Interviewer: The target is the bacterial cell division protein ZapA, from Pseudomonadota: MVELPIGKSLYKITCETSEKEKLLYLAAKLNKRVNELSLSLKNADEKTLLVIAALTLEEELEHNDISEQEDEEKLNEQDMYDAVSENMENIADTIEKLIVKIQNY

The starting binder is a nanobody, numbered sequentially along its chain: QVQLQESGGGLVQPGGSLRLSCAASGSSSTILVMGWYRQAPGKQRELVAAILINGYTDYADSVKGRFTISRDNAKNTVYLQMNSLKPEDTAVYYCTAFYENRDRPYWGQGTQVTVSS

Here is the predicted structure of the unmutated complex.
């Protein structure tokens, strides 16, 4: 059992003792995302912040999968970074639309 | 090159106190978690305490109420105040640091703590 401080809450997770410090490290990374989101979305509740963080992570995973499929050959890293930046802007737009829908619910 | 320098170990009588220190150097990256492990002869290494950059702490049940972990973020230093020491606290104590953007911790060399009459 470990308690993970994320946002303003402690989340209790069952774990092996050997996993405990790694989970605390992962929780610290997630908490950083949640705190950054809370600065942008000052009235969002913590469930909403966690959902948005998870959606952002899912989009990042989708991009990483695409990069792995395209082979290890990288002719121009700047073009890859530019594509990621554009997709992050699209994710931000999608997330903002979701926040408005959740807040009106 | 990241280095973790432990200090403060030694020999102490049961019921006594020791304060361990561990200073991390060699990187300007943020340290998200610092911790202390211990390993007694013939036993598996166990997490004693951990402290996150935001001050949240976690303790092994065997040390709750007796040990206090703290950190000075400006100095990248973690401390372990050990009170009411028992013979079963005898172990090599290792400092750890999880830096941002690395999925494995750095480890110190260890410092011996011996609790004996």
């Amino acid at each position: 059992m470990v308690e993970l401080p994320i946002g303003k809450s402690l989340y209790k997770i069952t774990c092996e003792t050997s996993e405990k410090e790694k989970l605390l490290y992962l929780a610290a990374k997630l908490n950083k995302r949640v705190n950054e989101l809370s600065l942008s979305l000052k009235n969002a509740d913590e469930k909403t912040l966690l959902v948005i963080a998870a959606l952002t992570l899912e989009e990042e995973l989708e991009h990483n999968d695409i990069s792995e499929q395209e082979d290890e050959e990288k002719l121009n890293e700047q073009d890859m970074y530019d594509a990621v930046s554009e997709n992050m802007e699209n994710i931000a737009d999608t997330i903002e639309k979701l926040i408005v829908k959740i807040q009106n619910y | 090159q990241v280095q973790l320098q432990e200090s403060g170990g030694g020999l102490v009588q049961p019921g006594g106190s020791l304060r361990l220190s561990c200073a991390a150097s060699g990187s300007s990256s943020t340290i998200l978690v610092m911790g202390w492990y211990r390993q007694a002869p013939g036993k598996q290494r166990e997490l004693v305490a951990a402290i996150l950059i935001n001050g949240y702490t976690d303790y092994a049940d065997s040390v709750k109420g007796r040990f206090t972990i703290s950190r000075d973020n400006a100095k990248n230093t973690v401390y372990l105040q050990m009170n009411s020491l028992k013979p079963e606290d005898t172990a090599v104590y290792y400092c750890t640091a999880f830096y941002e953007n690395r999925d494995r911790p750095y480890w110190g060399q260890g410092t011996q703590v011996t609790v004996s009459s």

Where do they meet?

Designer: Mostly on a helical stretch of the target, including charged K20, E21, K22 and K32 and the greasier L24, Y25 and A28. Nearby strands add E3, P5 and L10. All structures and binding effects here are computed predictions, and none is measured.

Interviewer: Each trial builds on the best binder so far, the working design. What does A50L/Y56F do?

Designer: It gives a predicted loss. In CDR2, A50 only grazes target L24, while Y56 hydrogen-bonds to target E3 and rests on P5 and L10. Phenylalanine lacks the hydroxyl and leucine adds bulk, but the variant has no reliable pose, so the cause is unclear.

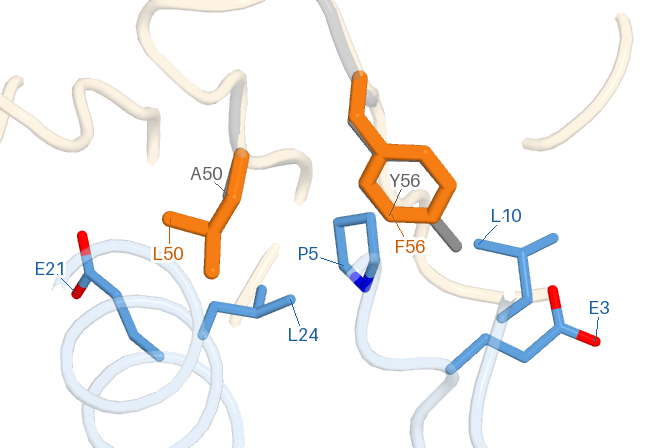
A50L/Y56F overlaid on the earlier pose near target E3, P5, L10, E21 and L24, with old side chains gray, new ones orange and target residues blue. Throughout, dashed lines are the polar contacts of just the one model drawn; a bond that most other predictions lack is treated as absent in the text.

Interviewer: And L52F/T96Y?

Designer: The binder is far less likely to bind, by the model. L52 in CDR2 lies against target P5, L24 and A28, and T96 in CDR3 hydrogen-bonds to target E21. Two aromatic rings may crowd these spots, though no dependable placement emerges.

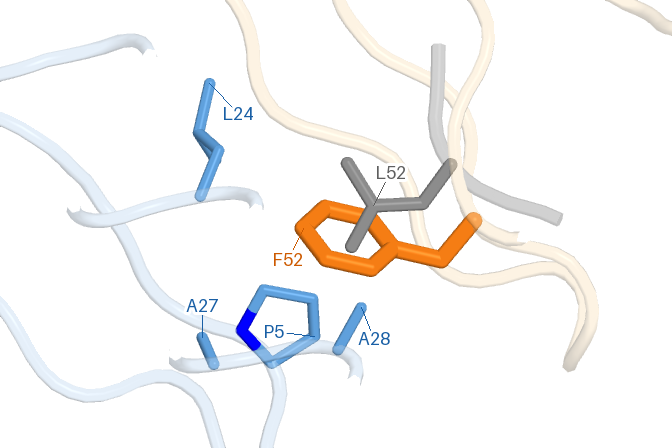
L52F beside target P5, L24, A27 and A28.

Interviewer: What about T30S/L52I/F98G?

Designer: It underperforms in silico, with an uncertain pose. T30 in CDR1 has no lasting contact, and isoleucine keeps position 52 hydrophobic. Glycine removes the CDR3 ring covering target E21, K22 and Y25, a plausible but unisolated cause.

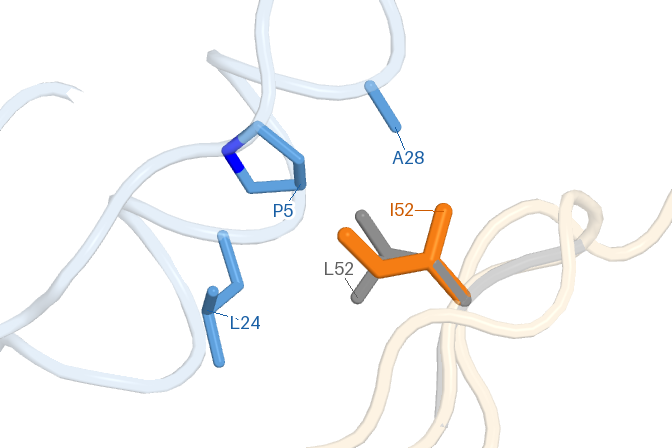
L52I overlaid on the earlier pose near target P5, L24 and A28.

Interviewer: How does F98L/E100L/R102Q fare?

Designer: The modelled interaction gets much weaker. Besides losing the F98 ring, CDR3 gives up the acid that forms a salt bridge with target K32. R102 bonds to target Y25 through its backbone, which glutamine could also do, but the model cannot place the variant.

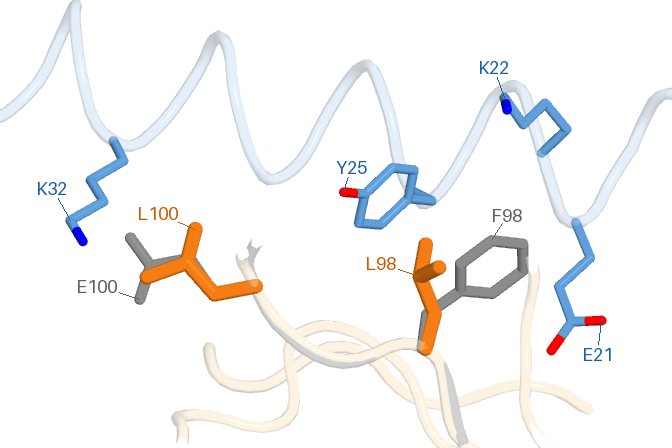
F98L/E100L overlaid on the earlier pose near target E21, K22, Y25 and K32.

Interviewer: And Y56R/F98L?

Designer: That brings a large predicted loss, with no trustworthy pose. Arginine could in principle pair with target E3, but it may be a poor substitute for a ring against nonpolar P5 and L10. F98L could also contribute.

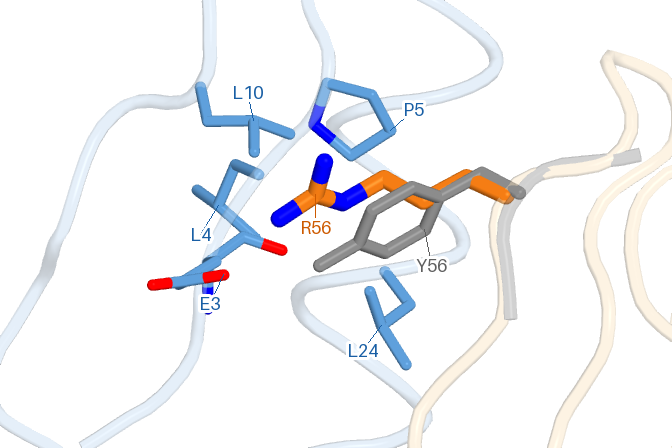
Y56R overlaid on the earlier pose near target E3, L4, P5, L10 and L24.

Interviewer: What happens with M34Y/G35N/F98D?

Designer: The modelled interaction gets weaker. In CDR1, M34 and G35 only brush target E21; afterwards Y34 has no steady contact, while N35 hydrogen-bonds to it. D98 still meets target Y25 but puts a negative charge beside E21, probably a repulsion. Binder V33, T96 and D103 also lose their contacts with target Y25, E21 and K22, respectively.

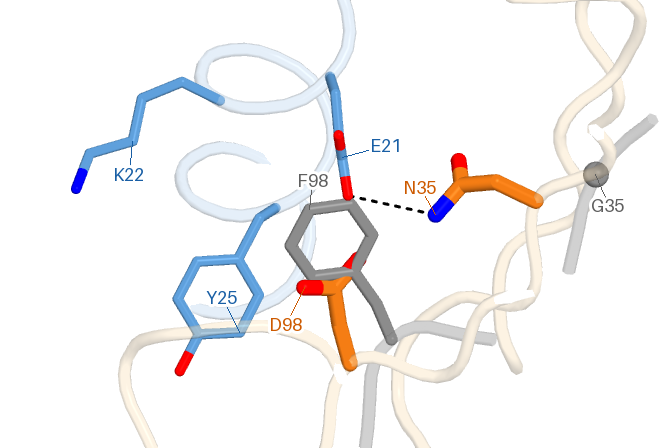
G35N/F98D beside target E21, K22 and Y25.

Interviewer: What of V33F/D58Y/T96H?

Designer: It underperforms badly in silico, and its position is unresolved. V33 in CDR1 nestles against target Y25, D58 in CDR2 pairs with target K20, and T96 bonds to target E21. Rings at all three remove an acid and may overfill the interface.

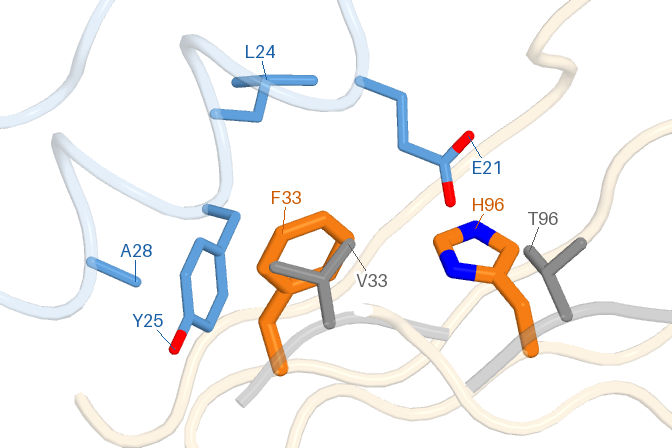
V33F/T96H beside target E21, L24, Y25 and A28.

Interviewer: And G35D/Y59G?

Designer: Binding is much less likely, by the model, and no firm pose appears. G35 only skims target E21, as Y59 in CDR2 does target K20. Aspartate there could repel E21, while glycine at 59 might loosen the nanobody's own structure.

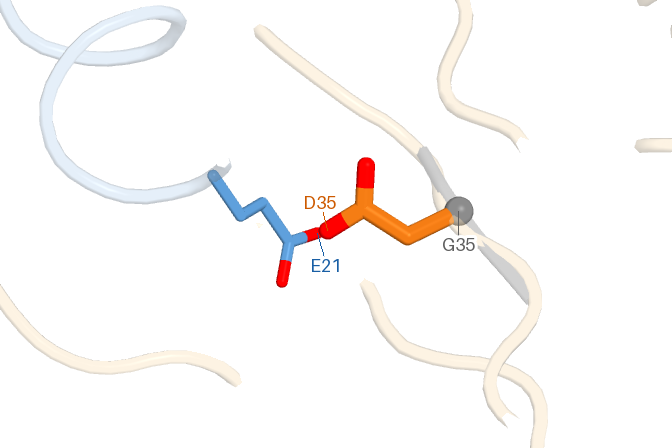
G35D overlaid on the earlier pose near target E21.

Interviewer: What does A50L/N54D/F98N give?

Designer: A predicted gain, and it becomes the working design. L50 packs against target E21 and L24, where alanine hardly reached. N98 keeps contact with target Y25 and hydrogen-bonds to E21, as a neutral amide can without the repulsion of aspartate. Position 54 in CDR2 still just brushes target N31. Framework residues Y37 and L47 lose their E21 contacts. Better filling and polar pairing may outweigh that, though no replacement is isolated.

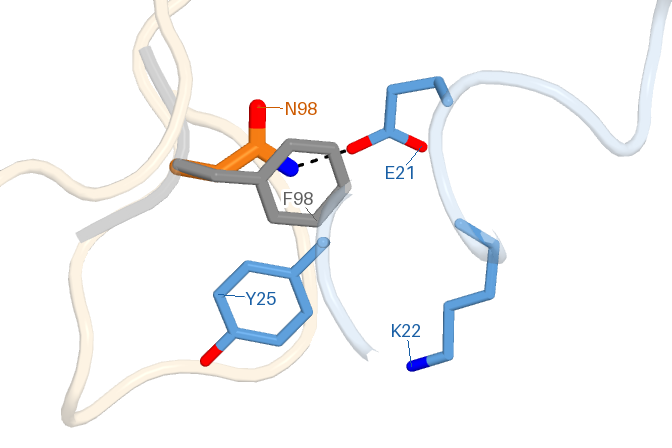
F98N beside target E21, K22 and Y25.

Interviewer: From there, what about D58K/E100L/D103T?

Designer: It produces a large predicted loss and no reliable pose. The acids pairing with target K20 and K32 both disappear, and K58 would face a like charge, which probably matters. D103 in CDR3 bonds to target K22 through its backbone, so its side chain's role is less clear.

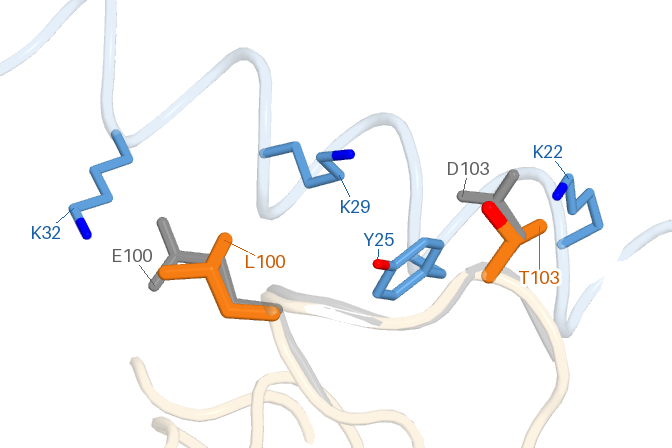
E100L/D103T overlaid on the earlier pose near target K22, Y25, K29 and K32.

Interviewer: And Y59F/E100V/R102K?

Designer: This variant is less likely to bind, by the model. V100 loses the salt bridge to target K32 and the backbone bond to target Y25, the likeliest cost. K102 keeps its own backbone bond to Y25, F59 merely grazes target K20, and binder Y37 regains its hydrogen bond to target E21.

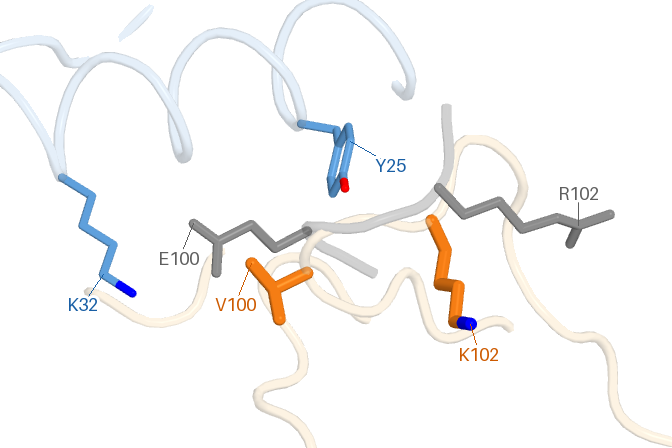
E100V/R102K beside target Y25 and K32.

Interviewer: How does L50Y/D58Y do?

Designer: The modelled interaction becomes far weaker, without a convincing placement. Tyrosine may be too large where L50 fits against target E21 and L24, and at 58 it cannot supply the charge that pairs with target K20.

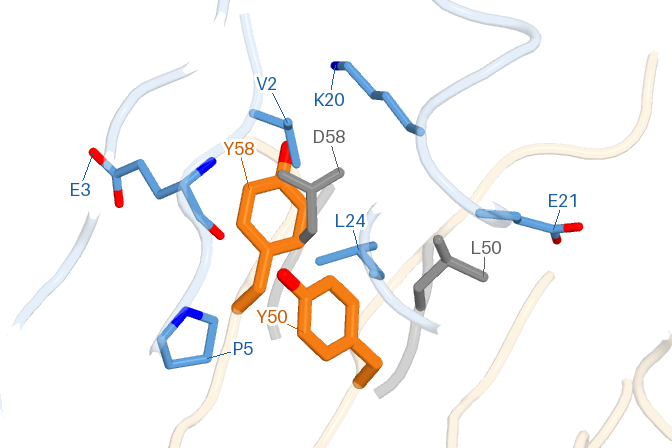
L50Y/D58Y beside target V2, E3, P5, K20, E21 and L24.

Interviewer: What about T30P/Y56F?

Designer: It outperforms the working design in silico and takes its place. F56 gives up the hydrogen bonds to target E3 but packs on E3, P5, L10 and now L24, suggesting the ring matters more than the hydroxyl. P30, like threonine, has no steady contact, though it might stiffen CDR1. Binder Y37 and T96 gain hydrogen bonds to target E21 as N98 loses its own. A50L and Y56F, which lose as a pair on the starting binder, now coexist, so context seems to count.

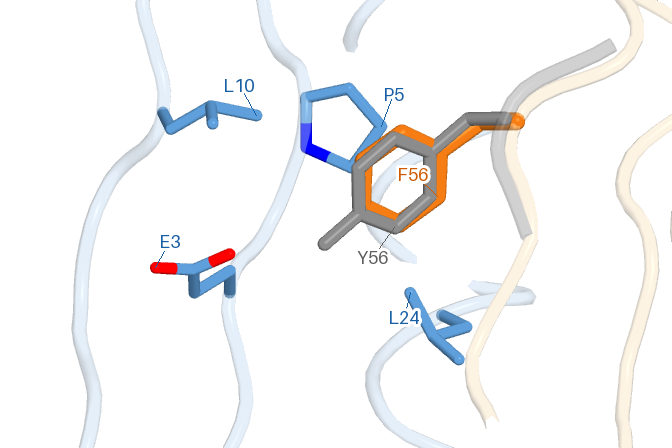
Y56F beside target E3, P5, L10 and L24.

Interviewer: And V33W/N98I/E100Q?

Designer: The outcome is a large predicted loss, with the pose in doubt. V33 and N98 both lie against target Y25, where tryptophan may not fit and isoleucine offers no polar group to neighboring E21. Glutamine keeps the length of E100 but lacks the charge for target K32.

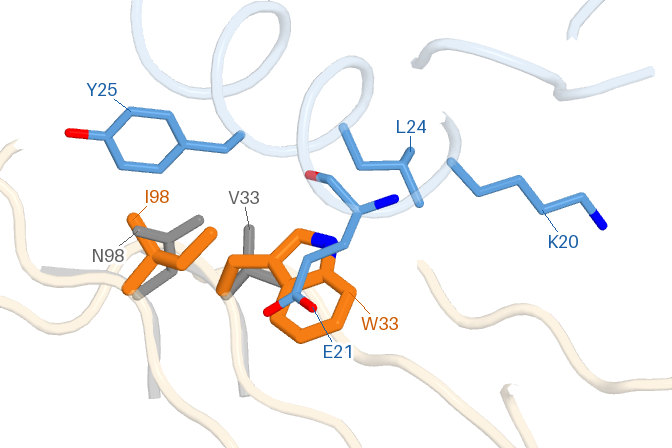
V33W/N98I overlaid on the earlier pose near target K20, E21, L24 and Y25.

Interviewer: What comes of L32A/D58Y/N101V?

Designer: It heavily underperforms in silico and cannot be placed with confidence. Alanine shortens the CDR1 leucine that spans target Y25, A28 and K29, and D58Y again removes the partner of target K20. Either could hurt. N101 in CDR3 has only a glancing contact with target Y25 to lose.

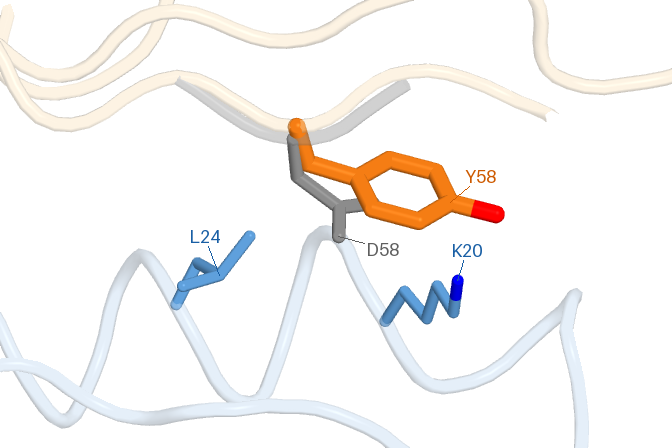
D58Y overlaid on the earlier pose near target K20 and L24.

Interviewer: And L52I/D58E?

Designer: The modelled interaction weakens. I52 keeps leucine's contacts with target P5 and L24. E58 keeps the salt bridge to target K20 but packs on that lysine instead of L24, while binder V33 picks up L24. These small shifts do not clearly explain the loss.

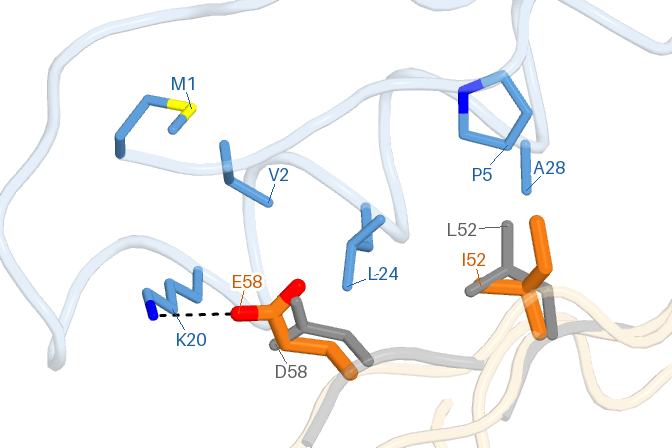
L52I/D58E beside target M1, V2, P5, K20, L24 and A28.

Interviewer: What does L52V/N101D do?

Designer: It is more likely to bind, by the model, and becomes the working design. V52 lets go of target P5 but holds L24, binder V33 also reaches L24, and N98 recovers its hydrogen bond to target E21. D101 still only brushes target Y25. The smaller valine may let its neighbors settle, or the added acid may suit this lysine-rich helix; the trial cannot separate them.

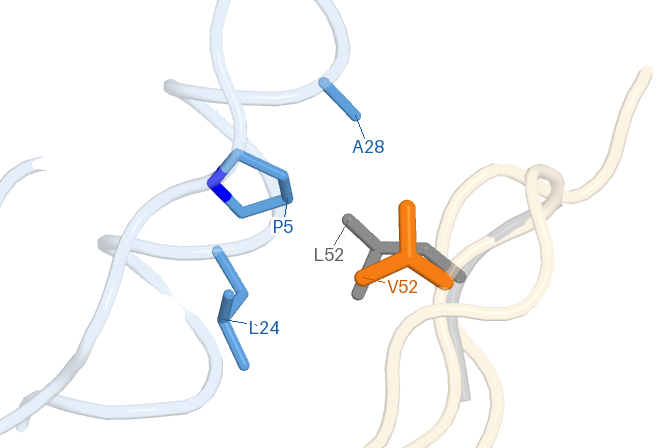
L52V beside target P5, L24 and A28.

Interviewer: And L50E/F56G/E100D?

Designer: A large predicted loss follows, with no dependable pose. L50 packs on target K20, E21 and L24, so glutamate there would put an acid beside an acid. Glycine strips the ring from target E3, P5, L10 and L24, and the shorter aspartate may struggle to reach target K32.

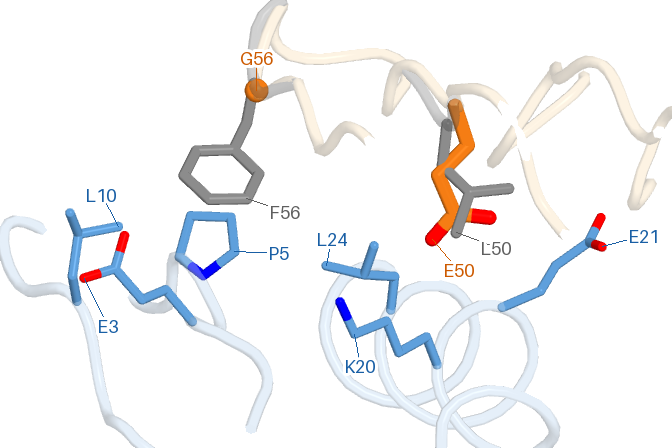
L50E/F56G overlaid on the earlier pose near target E3, P5, L10, K20, E21 and L24.

Interviewer: Which design comes out best overall?

Designer: The one carrying T30P/A50L/L52V/N54D/Y56F/F98N/N101D. It shows a large predicted gain over the start, and its modelled interface is moderately confident.

Its sequence is: QVQLQESGGGLVQPGGSLRLSCAASGSSSPILVMGWYRQAPGKQRELVALIVIDGFTDYADSVKGRFTISRDNAKNTVYLQMNSLKPEDTAVYYCTANYEDRDRPYWGQGTQVTVSS

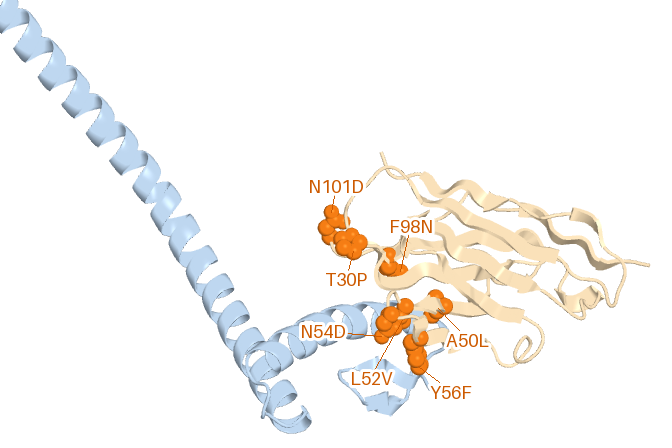
The whole final complex, with the target pale blue, the binder pale orange and side chains that differ from the start as orange spheres.

Interviewer: So what does this target want from a binder?

Designer: The predictions favor hydrophobic side chains of modest size around target L24 and Y25, namely binder L32, V33, L50 and V52, plus a ring at 56 covering target P5 and L10. They favor neutral hydrogen-bond donors facing target E21, at binder Y37, T96 and N98. Binder D58 and E100 supply acids for target K20 and K32, while the CDR3 backbone bonds to target Y25 and K22.

They disfavor acids near target E21 at binder positions 35, 50 and 98, bulky rings at 33, 50, 52 and 96, and losing the ring at 56 or either salt bridge. Because every trial combines replacements, each of these preferences is an inference from the pattern.